A binder for this site on a YfiR family protein from Burkholderiales has to handle two kinds of chemistry at once. The target's helices present leucines, phenylalanines and alanines, which favor being covered by nonpolar side chains. Among and around them sit lysines, arginines and an asparagine, whose polar groups need either water or a suitable partner.

The target sequence: MTRLLTLLACLFALLPRTGDARAADALPEYRLKAAFLYNFALLTEWPAELGPTINLCVLGPDPFGEELDALQGRNVGRRVIGVRRLGFRDPASGCQMLYIAPSAMASLPRLLDALSGVPVLTVADSPDAAREGVAINMLPVQSKIGFEVNLRSARGAGLHLSSKLLRLAGNVYQ

The starting design, a 71-residue minibinder: SPEEEFEAERERMREYFQEMMEDKLEYVRENDDDEDDEEAEEDIREFFELALKNLLDLMADAMRRALERSQ

The two are predicted to dock like this:
């Protein structure tokens, strides 16, 4: 009985909603984005004086859930990822990588000002985020996940992004 | 079975990343007609191979944790 209901739910999920349910239901968006976050961390040259942890923080409601938890403890060079969800009073300056949820984008100018000169790699998946100063913005490109880079922002944070990452960017703001 | 569903999902991810890689390679080949094509293609392959490897590792870890919770 339970397995029949599960099979029926899967069948309903496969039915097209706007003509093609496969595009909407086939791939978990935030699993793919979590893999991209990890790649961004691996392709960033972090300042040598940082401690043993790459603090990967989320500002705002967390859309990743367990997909982000899977990054906990994974290696970035000799360092390991520590996943953190920032509370109301937690400073973002303690992060090495900061995902900015859509609802937190309204605070972006104040956030970027507070992070000026601090080696924090900012990442978002909101419209225009890279043009507005977020270092990396993930966005749809021809129904797949792509990204743009604000190189001025990354350099201002004292971070060096690998040429491999920059070559893949759909756009690079200088 | 859970194992079969897991392997099917891994294969879907391989196909998804392969398509992204091929699209980017095609774009470079059509829009970049000079001396850095080989280096650009290698960078593209390395990025997507790294991304896929890390994704598959994350999926394997998630499956392991789910099996442990069910026991």
């Amino acid at each position: 009985m339970t397995r029949l209901l599960t099979l029926l739910a899967c069948l309903f999920a496969l039915l097209p909603r706007t003509g093609d349910a496969r595009a909407a239901d086939a791939l978990p968006e935030y699993r793919l984005k979590a893999a991209f976050l990890y790649n961004f961390a691996l392709l960033t040259e972090w300042p040598a004086e940082l401690g043993p942890t790459i603090n990967l923080c989320v500002l705002g409601p967390d859309p990743f859930g367990e997909e982000l938890d899977a990054l906990q403890g994974r290696n970035v060079g000799r360092r390991v990822i520590g996943v953190r969800r920032l509370g109301f009073r937690d400073p973002a300056s303690g992060c090495q990588m900061l995902y900015i949820a859509p609802s937190a984008m309204a605070s972006l100018p104040r956030l970027l000002d507070a992070l000026s000169g601090v080696p924090v790699l900012t990442v978002a998946d909101s419209p225009d985020a890279a043009r507005e100063g977020v270092a990396i913005n993930m966005l749809p490109v021809q129904s797949k996940i792509g990204f743009e880079v604000n190189l001025r922002s990354a350099r201002g944070a004292g971070l060096h992004l690998s040429s491999k990452l920059l070559r893949l960017a759909g756009n690079v703001y200088q | 079975s859970p194992e079969e569903e897991f392997e099917a999902e891994r294969e879907r991810m391989r196909e998804y990343f392969q398509e992204m890689m091929e699209d980017k390679l095609e774009y470079v080949r059509e829009n970049d007609d000079d001396e850095d094509d080989e280096e650009a293609e290698e960078d593209i392959r390395e990025f997507f191979e790294l991304a896929l490897k890390n994704l598959l590792d994350l999926m394997a870890d998630a499956m392991r944790r789910a099996l442990e919770r069910s026991q």

The binder meets the site with two helices. Each variant makes one or more substitutions in the running best, which at first is the starting design, and is compared with it. All structures and binding changes described here are computational predictions that no measurement has confirmed.

## Variant 1: S70→A

S70→A leaves predicted binding about the same. Binder position 70 lies at the end of helix 2, where neither serine nor alanine keeps a steady contact with the target. The starting design remains the running best.

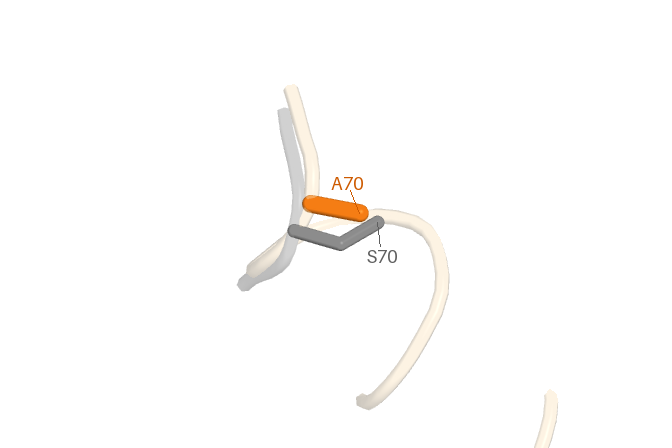
S70→A, with the old side chain in gray and the new one in orange; target residues, blue in close-ups, are too distant to be drawn here. These views use one predicted model apiece and draw its polar contacts as dashes; a bond that most other predictions lack is treated as absent in the text.

## Variant 2: E46→D

E46→D is computed to be favorable and is carried forward. The original glutamate on helix 2 forms a salt bridge with target K164. Aspartate, shorter by one methylene, keeps that bridge and also packs against the lysine.

Nearby, binder D43 gains a hydrogen bond to target S163, and binder F47 gains contact with target F40 and L165. The shorter acid may let this stretch of helix settle more snugly without giving up its charge pairing.

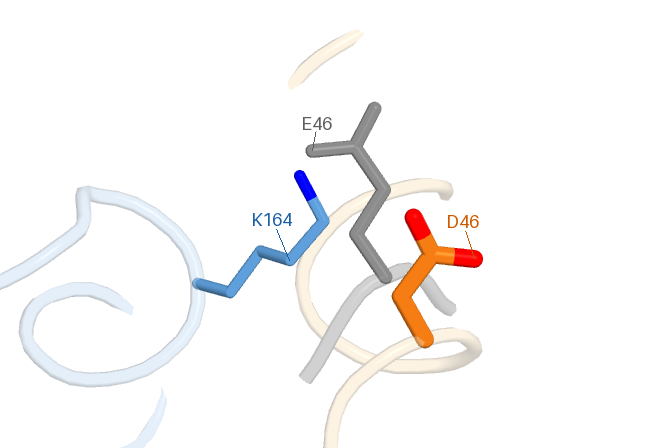
E46→D beside target K164.

## Variant 3: K24→E + E39→K + D43→T

K24→E + E39→K + D43→T brings a large predicted loss and is dropped. In the running best, K24 on helix 1 rests against target L168. On helix 2, E39 and D43 both form salt bridges with target R167, and D43 also hydrogen bonds to target S163.

The variant cannot be placed reliably on the target, so its contacts are unknown. Removing two acids and adding a lysine near an arginine plausibly spoils the charge match, but no single substitution can be blamed.

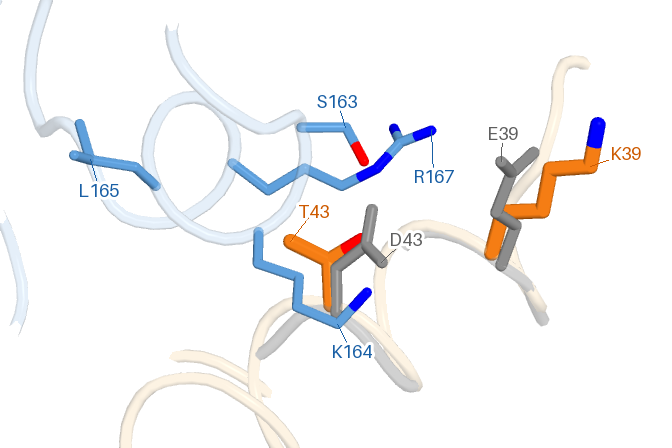
D43→T and E39→K laid onto the earlier design's pose, with target S163, K164, L165 and R167.

## Variant 4: F6→M + R12→I + D43→Y

With F6→M + R12→I + D43→Y, predicted binding is much weaker, and the running best stands. On helix 1, position 6 has no steady target contact before or after, while R12 only grazes target A26 and L27, a touch that isoleucine does not maintain.

Binder Y43 still lies against target K164 but loses the aspartate's bonds to target S163 and R167. A bulky, neutral ring is a poor stand-in for a carboxylate, which makes this the likeliest cause, although it is not isolated.

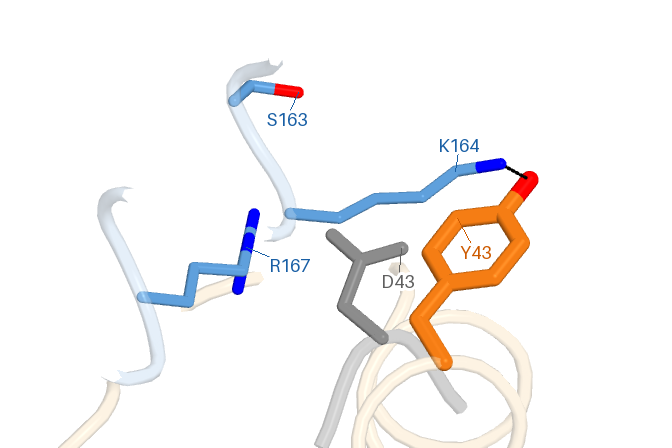
D43→Y with target S163, K164 and R167.

## Variant 5: S70→A

Tried again with D46 in place, S70→A is computed to be neutral and is not kept. The position still has no lasting target contact. A backbone hydrogen bond appears between binder D57 and target R74, with no evident benefit.

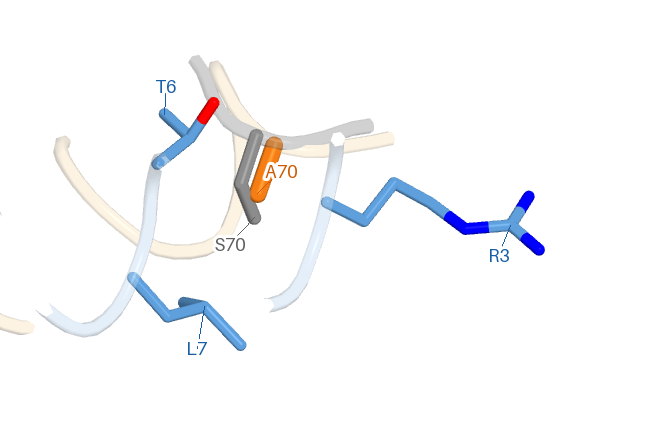
S70→A with target R3, T6 and L7.

## Variant 6: L58→W

L58→W is predicted to destabilize the complex, so leucine stays. From helix 2, the leucine fits against target A70, L71 and R74, whereas tryptophan meets target A34 and L71.

Further along the helix, binder N54 loses its hydrogen bond to target N39, and binder F47 loses contact with target L165. This suggests that making room for the large indole disturbs the fit elsewhere.

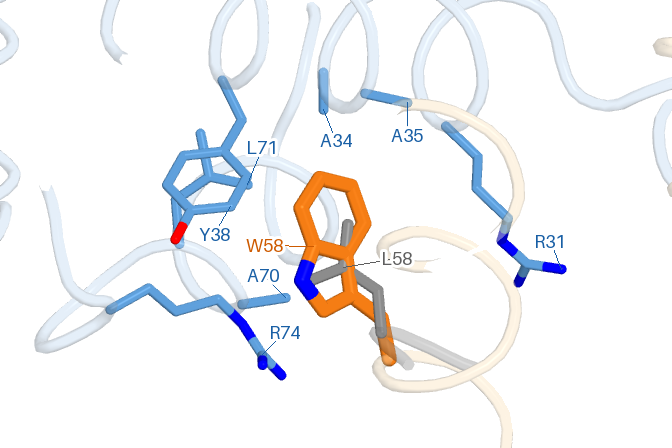
L58→W among target residues including A34, A70, L71 and R74.

## Variant 7: P2→L

P2→L is expected neither to help nor to hurt, and is not adopted. The proline at the start of helix 1 touches target L11, while leucine finds no steady partner. That peripheral contact appears to contribute little.

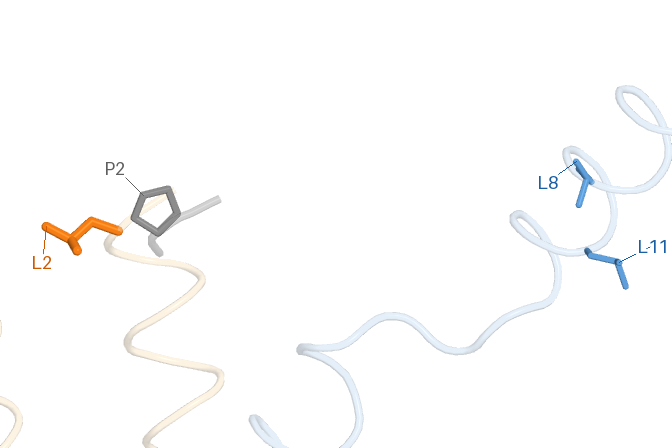
P2→L near target L8 and L11.

## Variant 8: E9→Y + Y16→W + D43→E

E9→Y + Y16→W + D43→E is computed to be strongly unfavorable and is discarded. On helix 1 of the running best, E9 only brushes the target, but Y16 nestles against target L27, L32 and K144 and hydrogen bonds to the backbone of target I145.

No dependable bound arrangement emerges for the variant. Tryptophan may be unable to reproduce the tyrosine's hydrogen bond geometry, and glutamate lengthens the acid facing target R167, but the three effects cannot be separated here.

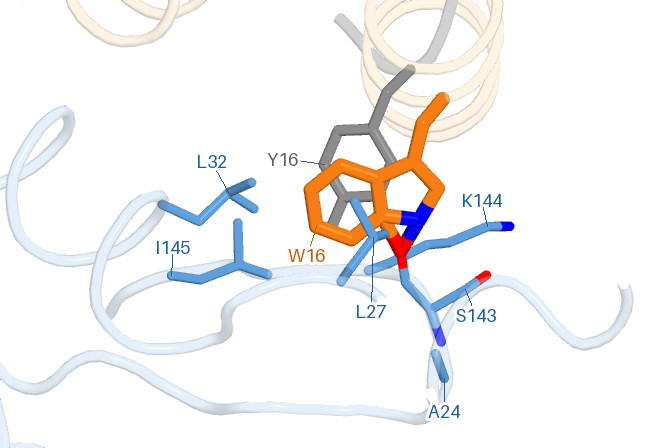
Y16→W with target residues including L27, L32, K144 and I145.

## Variant 9: D43→E

On its own, D43→E gives a predicted loss, and aspartate is retained. Glutamate preserves both the hydrogen bond to target S163 and the salt bridge with target R167.

However, the binder shifts. Its F47 loses contact with target N39 and F40, and its A51 loses a backbone hydrogen bond to target N39. In this version of the binder, accommodating the longer acid seems to cost contacts at the center of the interface.

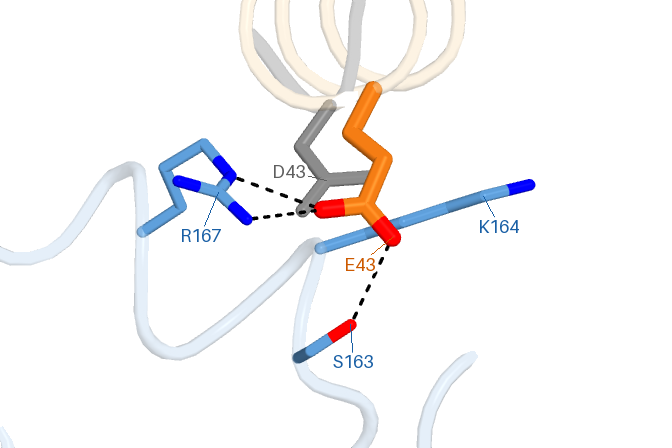
D43→E with target S163, K164 and R167.

## Variant 10: L58→P

Predicted binding is weaker with L58→P, which is set aside. Proline keeps contact with target R74 but gives up target A70 and L71, and binder F47 loses target F40. Proline has less reach than leucine and lacks the backbone NH that a helix uses for hydrogen bonding, so both packing and helix shape may suffer.

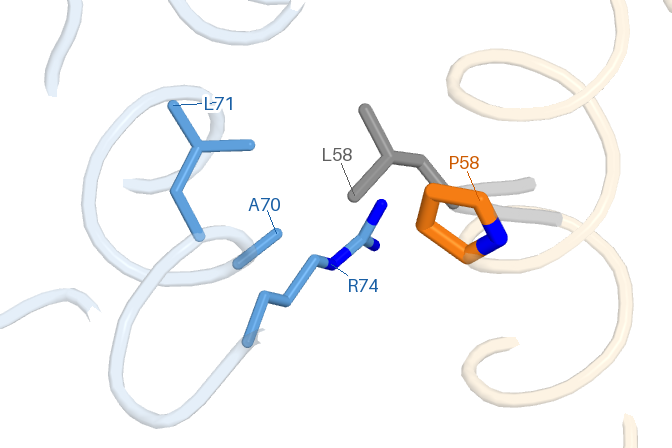
L58→P with target A70, L71 and R74.

## Variant 11: L55→Y

L55→Y produces a large predicted gain and joins D46 in the running best. Leucine at this helix 2 position contacts target R31 and A35. Tyrosine keeps both and extends to target P28 and L32.

The broad ring probably covers this mostly nonpolar surface more fully, and tyrosine is generally a good neighbor for arginine. Other contacts rearrange too: binder N54 now meets target A35, binder D57 forms a salt bridge with target R74, and binder L58 trades target R74 for R31.

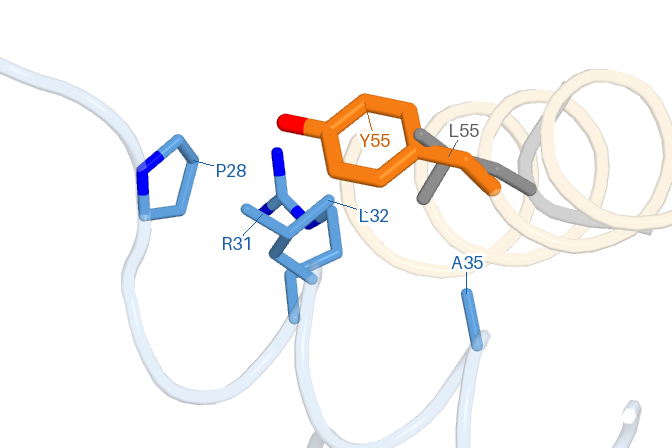
L55→Y with target P28, R31, L32 and A35.

## Variant 12: F17→V + E39→G + F47→R

F17→V + E39→G + F47→R is expected to hurt badly and is not carried forward. Before the change, F17 on helix 1 covers target L32 and F36, and F47 on helix 2 sits among target F36, L43, F147 and L168. Binder E39 only skims target R167.

The variant has no trustworthy binding pose. Putting a charged arginine into a hydrophobic cluster is the obvious suspect, though the smaller valine and the helix-loosening glycine could add to the damage.

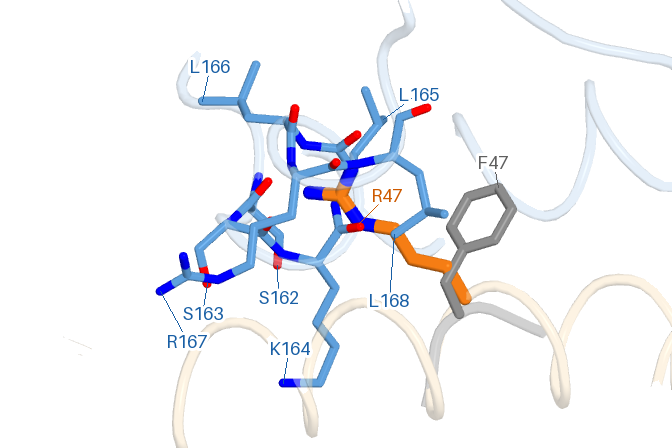
F47→R laid onto the earlier design's pose, with target residues S162 through L168.

## Variant 13: Y16→L + E19→Q + N54→S

Y16→L + E19→Q + N54→S is computed to be unfavorable, leaving the running best unchanged. Binder L16 retains only target L27 and loses the tyrosine's hydrogen bond to the backbone of target I145. Neutral Q19 gives up the salt bridge with target K144, although binder D23 picks one up.

On helix 2, S54 still hydrogen bonds to target N39 but no longer reaches target Y38. Each substitution removes something, so the cost may be shared.

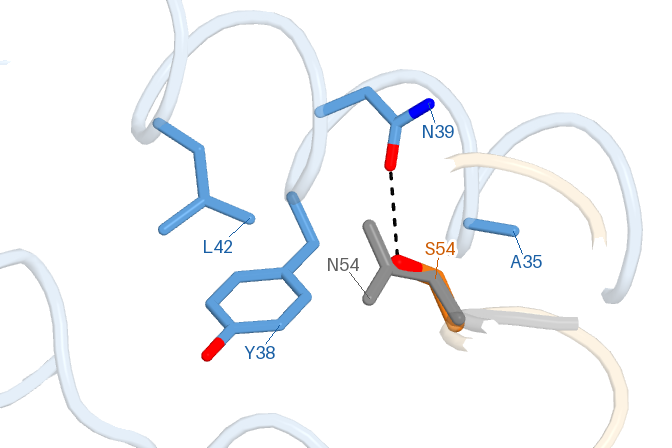
N54→S with target A35, Y38, N39 and L42.

## Variant 14: Q18→K + F48→L + M59→A

Q18→K + F48→L + M59→A is predicted to stabilize the complex, and all three enter the running best. Position 18 on helix 1 has no steady target contact in either form. On helix 2, L48 meets target L168 as phenylalanine did, while A59 keeps only a trace of methionine's contact with target R31.

Elsewhere, binder R12 gains a hydrogen bond to the backbone of target A24, and binder Y16 and F47 gain packing against target I145 and N39, respectively. Trimming bulk may help the helices settle, but the local contacts do not explain the gain or single out a substitution.

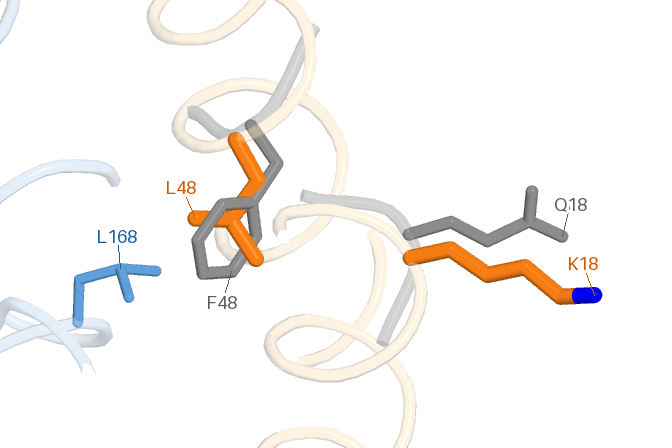
F48→L and Q18→K, with target L168.

## Variant 15: D43→E

In the updated binder, D43→E makes essentially no difference to predicted binding, and D43 stays. Glutamate maintains the contacts with target S163, K164 and R167. Among other small changes, binder I44 gains contact with target R167 as binder E39 loses its salt bridge to it. The penalty in variant 9 thus appears to depend on the surrounding sequence.

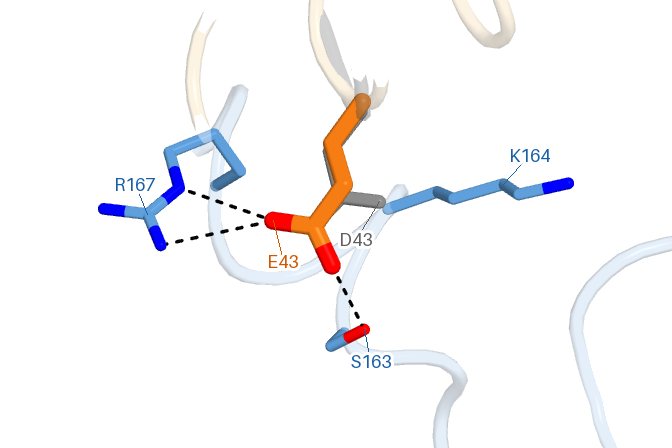
D43→E beside target S163, K164 and R167.

## Variant 16: A51→K

A51→K is predicted to destabilize the complex severely, so alanine remains. This small helix 2 residue lies against target F36, with its backbone hydrogen bonded to target N39. The lysine variant cannot be positioned with confidence. Where the chains approach so closely, there is probably neither room for a long side chain nor water for its charge.

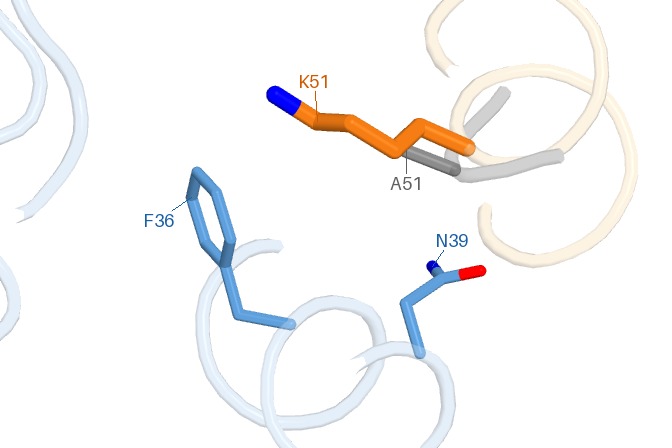
A51→K with target F36 and N39.

## Variant 17: E15→Q + K24→H + D43→E

E15→Q + K24→H + D43→E is computed to be about neutral and is not retained. Binder position 15 has no steady partner either way. Binder H24 still leans on target L168, though without lysine's hydrogen bond to that residue's backbone, and binder E43 again preserves the bonds to target S163 and R167. The substitutions seem tolerated together, although small effects could be cancelling.

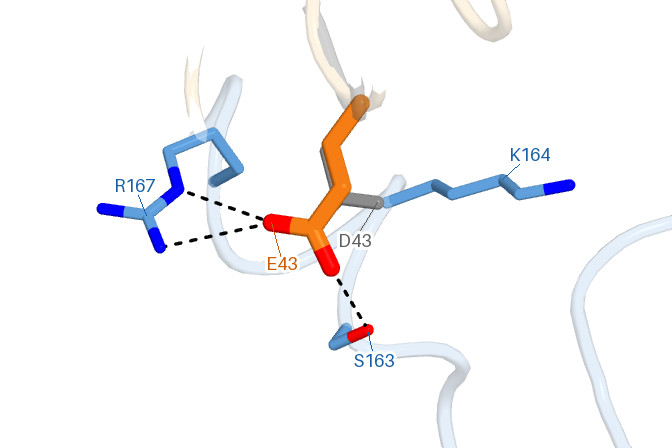
D43→E shown with target S163, K164 and R167.

## What this target wants

The best design is variant 14, which carries Q18→K + E46→D + F48→L + L55→Y + M59→A. Its predicted binding is much stronger than that of the starting design, and its interface is modelled with confidence.

Its sequence: SPEEEFEAERERMREYFKEMMEDKLEYVRENDDDEDDEEAEEDIRDFLELALKNYLDLAADAMRRALERSQ

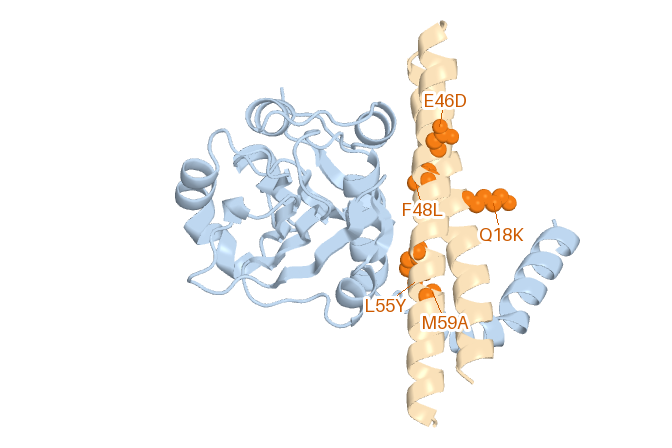
The final complex, with the target in pale blue, the binder in pale orange and the side chains that differ from the start as orange spheres.

The predictions favor a closely fitted nonpolar center. Binder F47 sits among target F36, F40, L43, F147 and L168, supported by binder F17 and a small A51. Size matters position by position: tyrosine at binder 55 gives the largest predicted gain against the target helix bearing R31, L32 and A35, whereas leucine at binder 58 does better than tryptophan or proline.

Around that center, they favor acids facing the target's basic residues. Binder D46 pairs with target K164 and is preferred to glutamate. Binder D43 engages target S163 and R167, where glutamate at best matches it. Binder E19 pairs with target K144, and binder D57 and D61 with target R74. The packing and hydrogen bonds of binder Y16 and N54 also look worth keeping, though these residues were changed only in combinations.

The predictions argue against a long, charged side chain at binder position 51 and against extra bulk or proline at 58. On the less direct evidence of combined substitutions, they also disfavor placing a charge at binder position 47 or removing the acid at 43.